Student: The target is a putative cupin superfamily protein from an unclassified Variovorax. Its site is a set of strands and adjoining loops, with aromatic, charged and small residues.

The target's sequence is: MTIQKFTQQSLQDFALTASAHNPSRGSQKFSMPEREPLEFGVWESDVGTFARATPKGELMFILSGAATFIETDGPTLSFGAGDLLVVPPNTQGTWVVSEKLRKVYVMA

The starting nanobody is: QVQLQESGGGLVQAGGSLRLSCAASGSSISYFEMDWDRQAPGKQRELVATIDFFGDTNYADSVKGRFTISRDNAKNTVYLQMNSLKPEDTAVYYCNAEDSRDEHNPKAYWGQGTQVTVSS

Backbone model:
Amino acid sequence: MTIQKFTQQSLQDFALTASAHNPSRGSQKFSMPEREPLEFGVWESDVGTFARATPKGELMFILSGAATFIETDGPTLSFGAGDLLVVPPNTQGTWVVSEKLRKVYVMA
Amino acid sequence: QVQLQESGGGLVQAGGSLRLSCAASGSSISYFEMDWDRQAPGKQRELVATIDFFGDTNYADSVKGRFTISRDNAKNTVYLQMNSLKPEDTAVYYCNAEDSRDEHNPKAYWGQGTQVTVSS
Repeated sequence: MTIQKFTQQSLQDFALTASAHNPSRGSQKFSMPEREPLEFGVWESDVGTFARATPKGELMFILSGAATFIETDGPTLSFGAGDLLVVPPNTQGTWVVSEKLRKVYVMA
Repeated sequence: QVQLQESGGGLVQAGGSLRLSCAASGSSISYFEMDWDRQAPGKQRELVATIDFFGDTNYADSVKGRFTISRDNAKNTVYLQMNSLKPEDTAVYYCNAEDSRDEHNPKAYWGQGTQVTVSS
């Protein structure tokens, strides 16, 4: 196993695979078979509104942009660049992206 | 994996109605965003209607008030009720699905399409 470094510049510059249906969103997953089920990568969304569910839970660090999450039957939370979010398993609600947002995420 | 099969297309007179179905198999669509798109000959594919997993809908301006998208998760099926049909609604209609839980690795599933022809 070798230490892998992702510079701030590389995280901002990763070429992302756009969603075929929603090309305003894209991601790049890093595959690490020896560390399964751990998953991490970079994700980005243009301004927009969409429903999401997170059955596995997630850590996400916001690199840039701003959004609001309106949790189903729950609180509304705004966040932006520099924020770290700890999202519990089985969270669902609506993302309202107000400024093009890029994040690093970790799921296990 | 999800497989999508559209049905219910055909020939109909202007002013008539059709109901399209999109039957899904392989997985539950309960957390999927489901869409209907259409493509007329020589034109680009256009989004017609969407329904998210909460049941919230959006429509293209050209079909608002005439078309209704709905979902029945128990039957793993999505519908498009098309009323007051016009010749310009003539197209191949496609069902599309995307899992709202898979935001980091989005994968779209497409049906093979069903032809709708509206005669004057």

How should I read the outcomes?

Tutor: Every structure and ranking here is a computed prediction, and none has been confirmed by experiment. Each mutant is compared with the best design so far. Numbering is sequential along each chain and follows no antibody scheme.

Student: What does H104E do in CDR3?

Tutor: The binder's His104 lies against the target's Trp43, Glu58, Tyr105 and Met107, and hydrogen-bonds to Glu58, Lys103 and, through its backbone, Ser27. The mutant ranks lower, with no reliable pose. Glutamate probably suits this spot poorly, lacking the ring and bringing negative charge near Glu58.

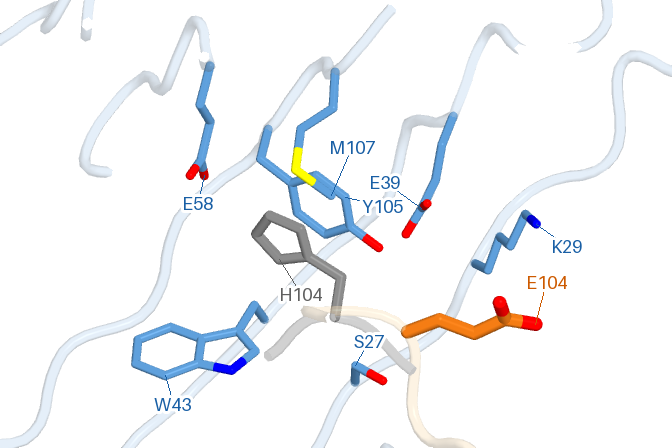
H104E, with the old side chain gray, the new one orange, and target residues including Trp43, Glu58 and Tyr105 blue. Dashes in these pictures mark polar contacts in a single prediction; some don't hold up in repeat predictions, and the text doesn't count them.

Student: And F53Y+F54M in CDR2?

Tutor: Phe53 touches the target's Ala51, Arg52 and Gln92, while Phe54 meets Ala51 and Gly93. The modelled interaction gets weaker. The binder's placement is uncertain, and neither mutation can be blamed alone.

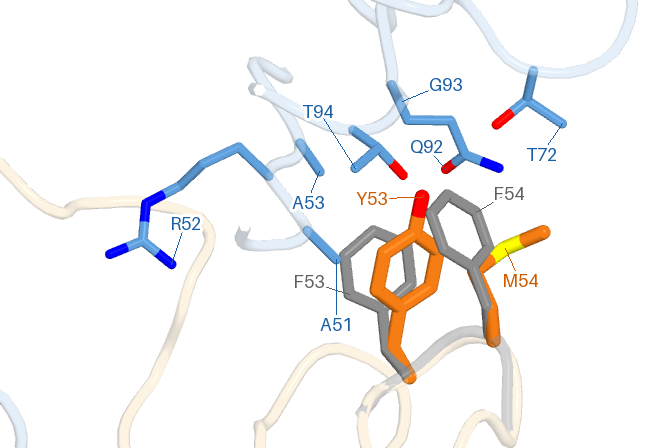
F53Y+F54M laid onto the earlier design's pose, beside target Ala51, Arg52, Gln92 and Gly93.

Student: What about P106L in CDR3?

Tutor: Pro106 touches only the target's Ser19. This mutant ranks higher, so P106L is carried forward. Leucine keeps Ser19 and reaches Arg25 and Gly26, suggesting that it covers surface proline cannot.

Elsewhere, the binder's Glu33 gains a hydrogen bond to target His21, and its Leu47 and Trp110 meet Asn22 and Ala20, respectively. Its Glu98 loses a hydrogen bond to Ser19, and its Arg101 leaves Ala53.

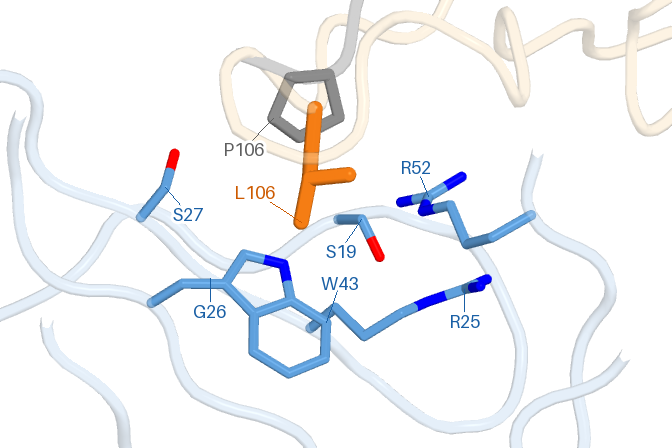
P106L with target Ser19, Arg25 and Gly26.

Student: How does F53I+S100T fare?

Tutor: Phe53 rests on the target around Ala51 and Arg52, and Ser100 in CDR3 makes a backbone-to-backbone hydrogen bond with target Ala53. The pair ranks far lower and yields no dependable pose. Both new side chains branch close to the backbone and may fit awkwardly, but their effects are not separated here.

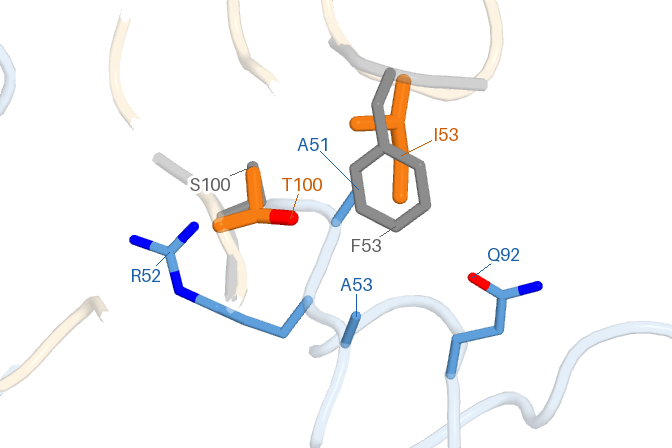
F53I+S100T with target Ala51, Arg52, Ala53 and Gln92.

Student: What happens with Y31I in CDR1?

Tutor: Tyr31 leans on the target's Ala53. With isoleucine, the modelled interaction gets much weaker, and the binder cannot be placed with confidence. The shorter side chain may fail to supply the ring's reach and flat surface.

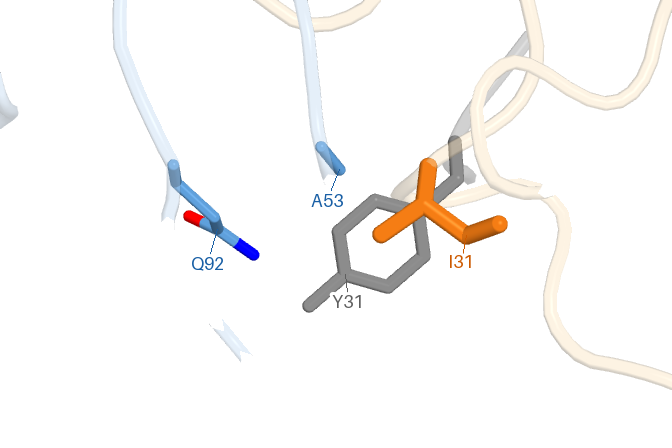
Y31I with target Ala53 and Gln92.

Student: And D52S in CDR2?

Tutor: The binder's Asp52 sits against target Ala51. Serine ranks far lower, leaving the pose unresolved. That modest contact does not explain so large an effect, though aspartate might help shape its own loop.

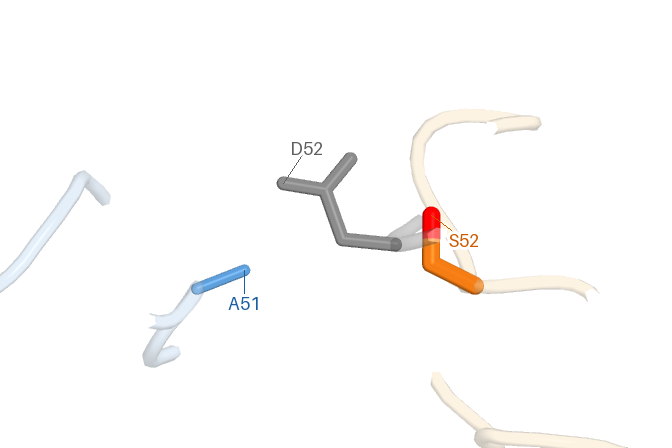
D52S beside target Ala51.

Student: What does S100G do?

Tutor: Ser100 holds the target's Ala53 through its backbone. The mutant ranks lower, although glycine keeps that bond. The binder's Glu98 gains a salt bridge to Arg25 and its Ala108 meets His21, but Glu33 loses its hydrogen bond to His21, Leu47 leaves Asn22, and His104 no longer presses against Glu58. Glycine's flexibility may let the loop shift.

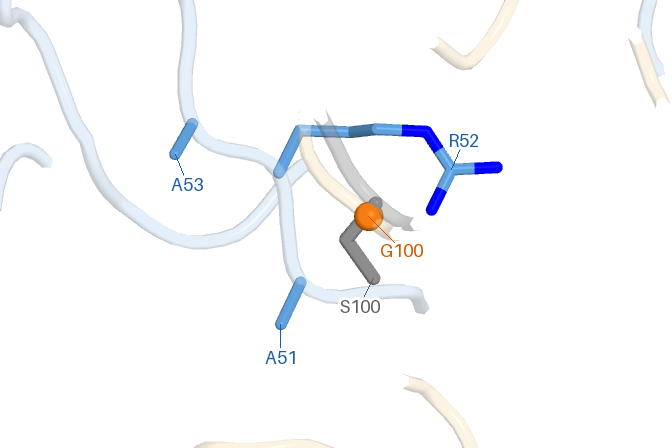
S100G with target Ala51, Arg52 and Ala53.

Student: And S100D at the same position?

Tutor: The starting point is again serine, bonded to target Ala53. The modelled interaction becomes much weaker, and no trustworthy pose emerges. Taken with glycine, this suggests a preference for a small, neutral side chain that still restrains the backbone.

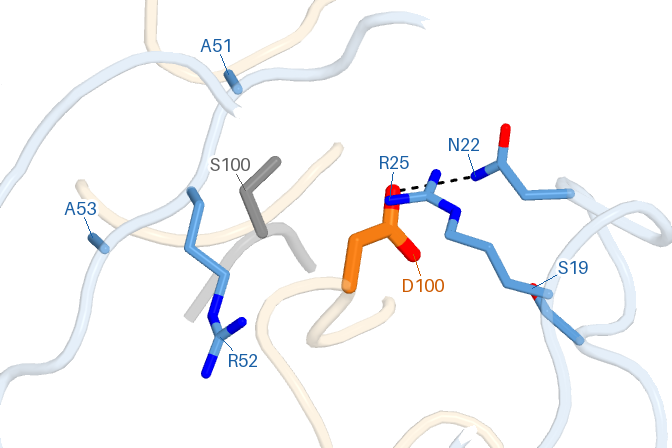
S100D with target Arg25, Ala51, Arg52 and Ala53.

Student: What about E33N in CDR1?

Tutor: Glu33 touches and hydrogen-bonds to the target's His21, and forms a salt bridge with Arg25. Asparagine ranks lower. It bonds to the backbone of target Ala51 instead. Other contacts shift both ways: the binder's Glu98 picks up Arg25, for example, while its Leu47 and Trp110 lose their partners. The shorter, neutral residue apparently cannot replace glutamate's links in this design.

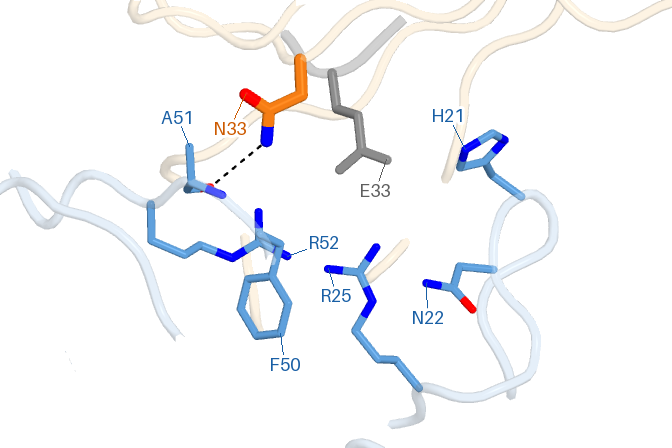
E33N with target His21, Arg25 and Ala51.

Student: How does F53E fare?

Tutor: Phe53 covers the target's Ala51, Arg52 and Gln92. The mutant ranks far lower, without a credible pose. Glutamate could in principle pair with Arg52, but this patch seems to favor a broad nonpolar ring over an opposite charge.

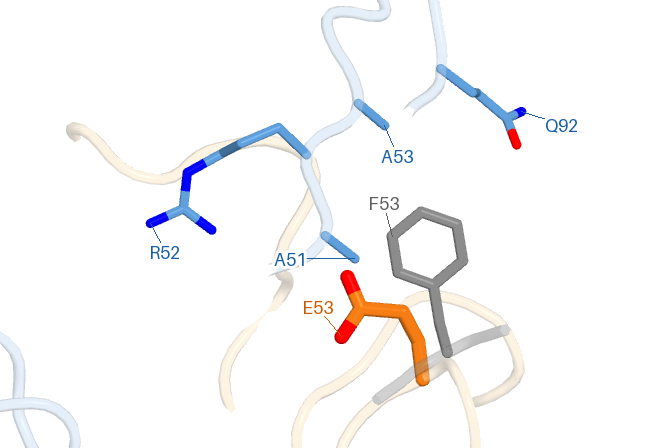
F53E with target Ala51, Arg52 and Gln92.

Student: What does A108L do in CDR3?

Tutor: Ala108 has no consistent contact with the target. The modelled interaction gets stronger, and A108L joins P106L in the best design so far. Leucine reaches the target's Ala20 and His21, probably burying surface that alanine leaves open. The binder's Glu33 loses its links to His21 and Arg25, while its Glu98 gains a salt bridge to Arg25.

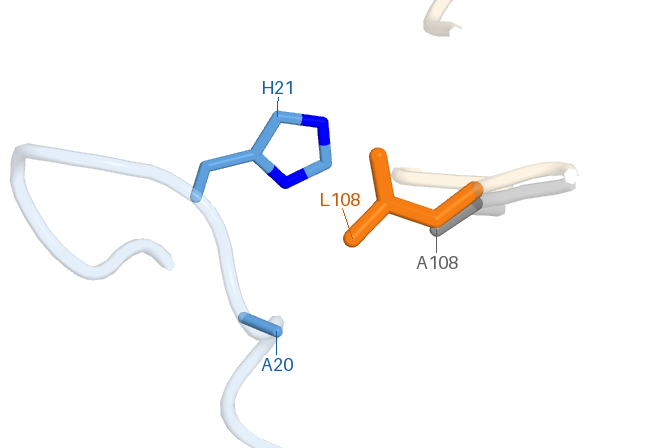
A108L with target Ala20 and His21.

Student: And L106S?

Tutor: Leu106 now lies along the target's Arg25, Gly26 and Ser27. Serine ranks far lower and makes no lasting contact. It is probably too short and polar to cover this stretch of strand.

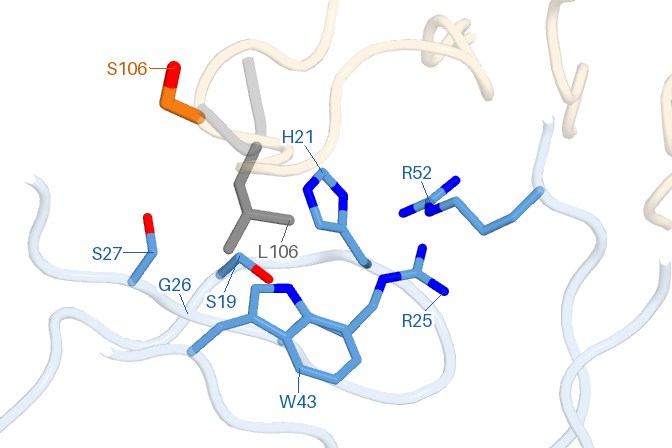
L106S with target Arg25, Gly26 and Ser27.

Student: What happens with E103Y in CDR3?

Tutor: The binder's Glu103 rests on target Arg52 and forms salt bridges with it and with target Lys103, but sits near the like-charged Glu58. The modelled interaction gets weaker. Tyrosine touches Trp43 and Arg52 and hydrogen-bonds to Glu58 and Lys103, while the binder's Phe53 loses Ala53 and its Phe54 loses Gln92. The bulky, rigid ring may nudge CDR2 out of place.

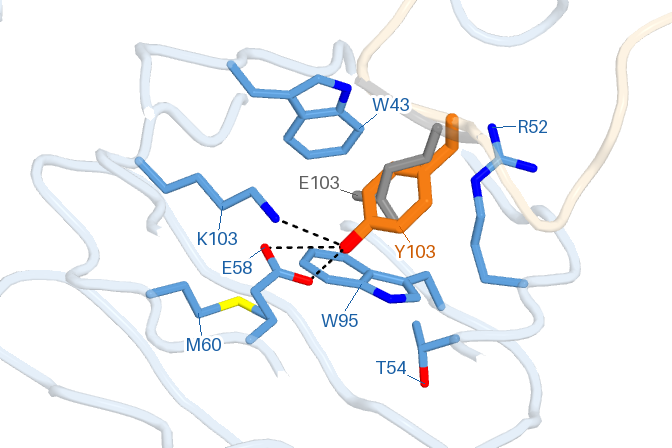
E103Y with target Trp43, Arg52, Glu58 and Lys103.

Student: What about F54L+E103D?

Tutor: Phe54 touches the target's Ala51, Gln92 and Gly93, and Glu103 bridges to Arg52 and Lys103. The ranking is essentially unchanged, and the pair is not adopted. Leu54 keeps Ala51 and Gly93. Asp103 keeps the Arg52 bridge and adds a backbone hydrogen bond to Trp43, losing both the Lys103 bridge and the closeness to Glu58. Gains and losses may cancel.

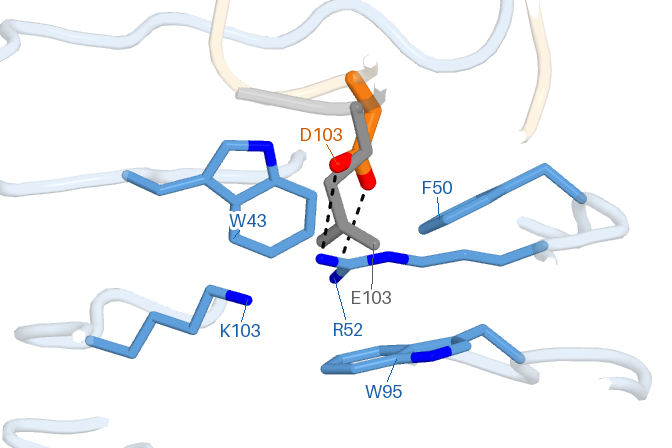
E103D with target Trp43, Arg52 and Lys103.

Student: How does L106N fare?

Tutor: Leu106 spans the target's Arg25 to Ser27. Asparagine ranks lower. It retains only Arg25, and both CDR2 phenylalanines lose some contact. As with serine, a polar side chain seems to cover this strand less well than leucine.

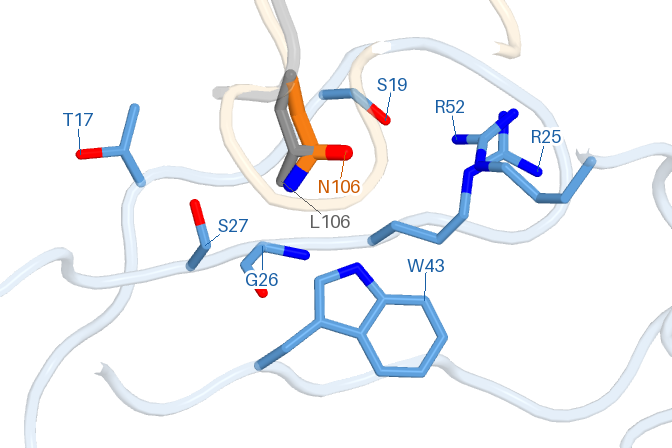
L106N with target Arg25, Gly26 and Ser27.

Student: And E98S+E103M, both in CDR3?

Tutor: Glu98 touches and hydrogen-bonds to the target's His21, with salt bridges to Arg25 and Arg52. Glu103 pairs with Arg52 and Lys103, close to Glu58. The modelled interaction gets stronger, and both mutations are carried forward.

Ser98 only grazes His21. Met103 nestles among the target's Trp43, Phe50, Arg52 and Trp95, with a backbone hydrogen bond to Trp43, and the binder's Arg101 gains a backbone hydrogen bond to Arg52. Flexible, nonpolar methionine plausibly fits this aromatic pocket while avoiding repulsion from Glu58, but neither mutation is tested alone, so the credit belongs to the pair.

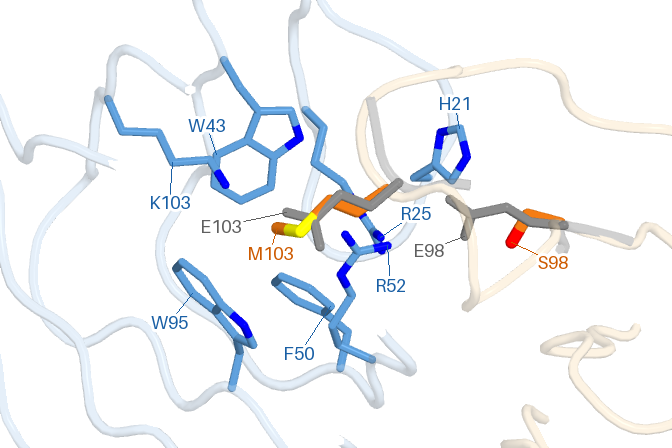
E98S+E103M with target His21, Arg25, Trp43, Phe50, Arg52 and Trp95.

Student: What does R101Q do in CDR3?

Tutor: Besides that bond to Arg52, Arg101 lies against the target's Pro55. Glutamine ranks far lower, with no convincing placement. Arginine's length or charge may matter, since glutamine has the same backbone to offer.

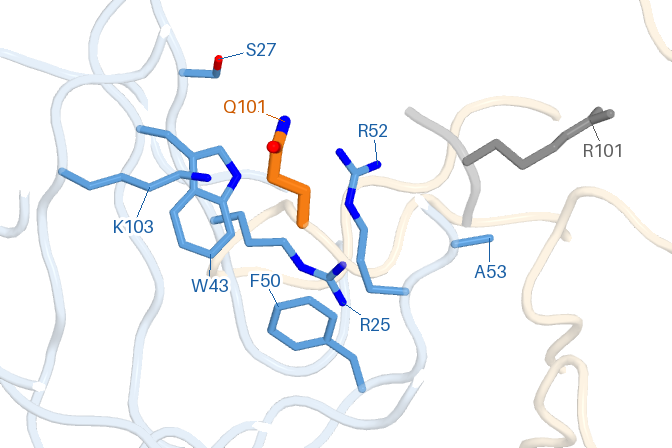
R101Q laid onto the earlier design's pose, near target Arg25, Arg52 and Ala53.

Student: What about F53I by itself?

Tutor: Phe53 now contacts the target's Ala51, Arg52, Ala53 and Gln92. The modelled interaction weakens. Isoleucine reaches only Ala51, and the binder's Arg101 loses its bond to Arg52. The phenyl ring probably spans this patch in a way that a compact, branched side chain cannot.

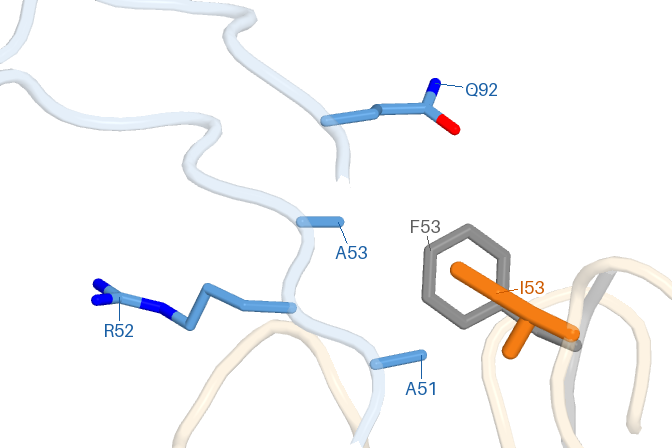
F53I with target Ala51, Arg52, Ala53 and Gln92.

Student: And F54G+L106M?

Tutor: Phe54 sits on the target's Ala51, Gln92 and Gly93, while Leu106 now touches Ser19, His21 and Arg25 to Ser27. This mutant ranks far lower. Gly54 has no persistent contact, and Met106 keeps the strand but loses Ser19 and His21. Removing the ring is a plausible cause, though either mutation could contribute.

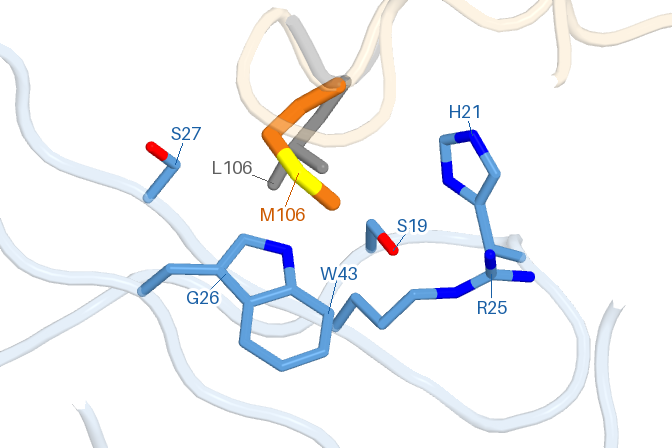
L106M with target Ser19, His21, Arg25, Gly26 and Ser27.

Student: Which design is best overall?

Tutor: The one carrying E98S+E103M+P106L+A108L. It ranks far higher than the start, and its interface is predicted with confidence.

Its sequence is: QVQLQESGGGLVQAGGSLRLSCAASGSSISYFEMDWDRQAPGKQRELVATIDFFGDTNYADSVKGRFTISRDNAKNTVYLQMNSLKPEDTAVYYCNASDSRDMHNLKLYWGQGTQVTVSS

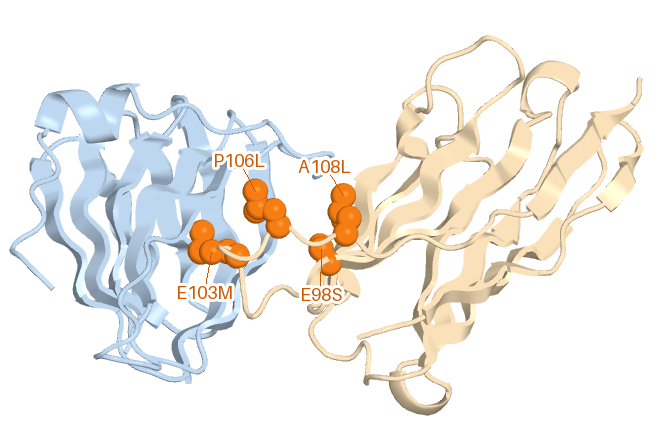
The whole final complex, with the target pale blue, the binder pale orange and the side chains that differ from the start as orange spheres.

Student: So what does this target want from a binder?

Tutor: The predictions favor nonpolar side chains with enough reach in CDR3: leucine at 106 along the target's Arg25 to Ser27, leucine at 108 on Ala20 and His21, and methionine at 103 among Trp43, Phe50 and Trp95, accompanied by serine at 98. That combination outranks designs with more salt bridges.

They also favor keeping the binder's His104 for its hydrogen bonds to target Glu58 and Lys103, and Ser100 and Arg101 along target Arg52 to Pro55. In the other loops, they favor Tyr31, Glu33, Asp52, a phenyl ring at 53 and a sizeable nonpolar residue at 54, where leucine is tolerated alongside E103D.

The changes to avoid, by these predictions, are new negative charges at binder positions 53, 100 and 104, small or polar residues at 106, tyrosine at 103, glycine at 100, and isoleucine in place of the rings at 31 and 53.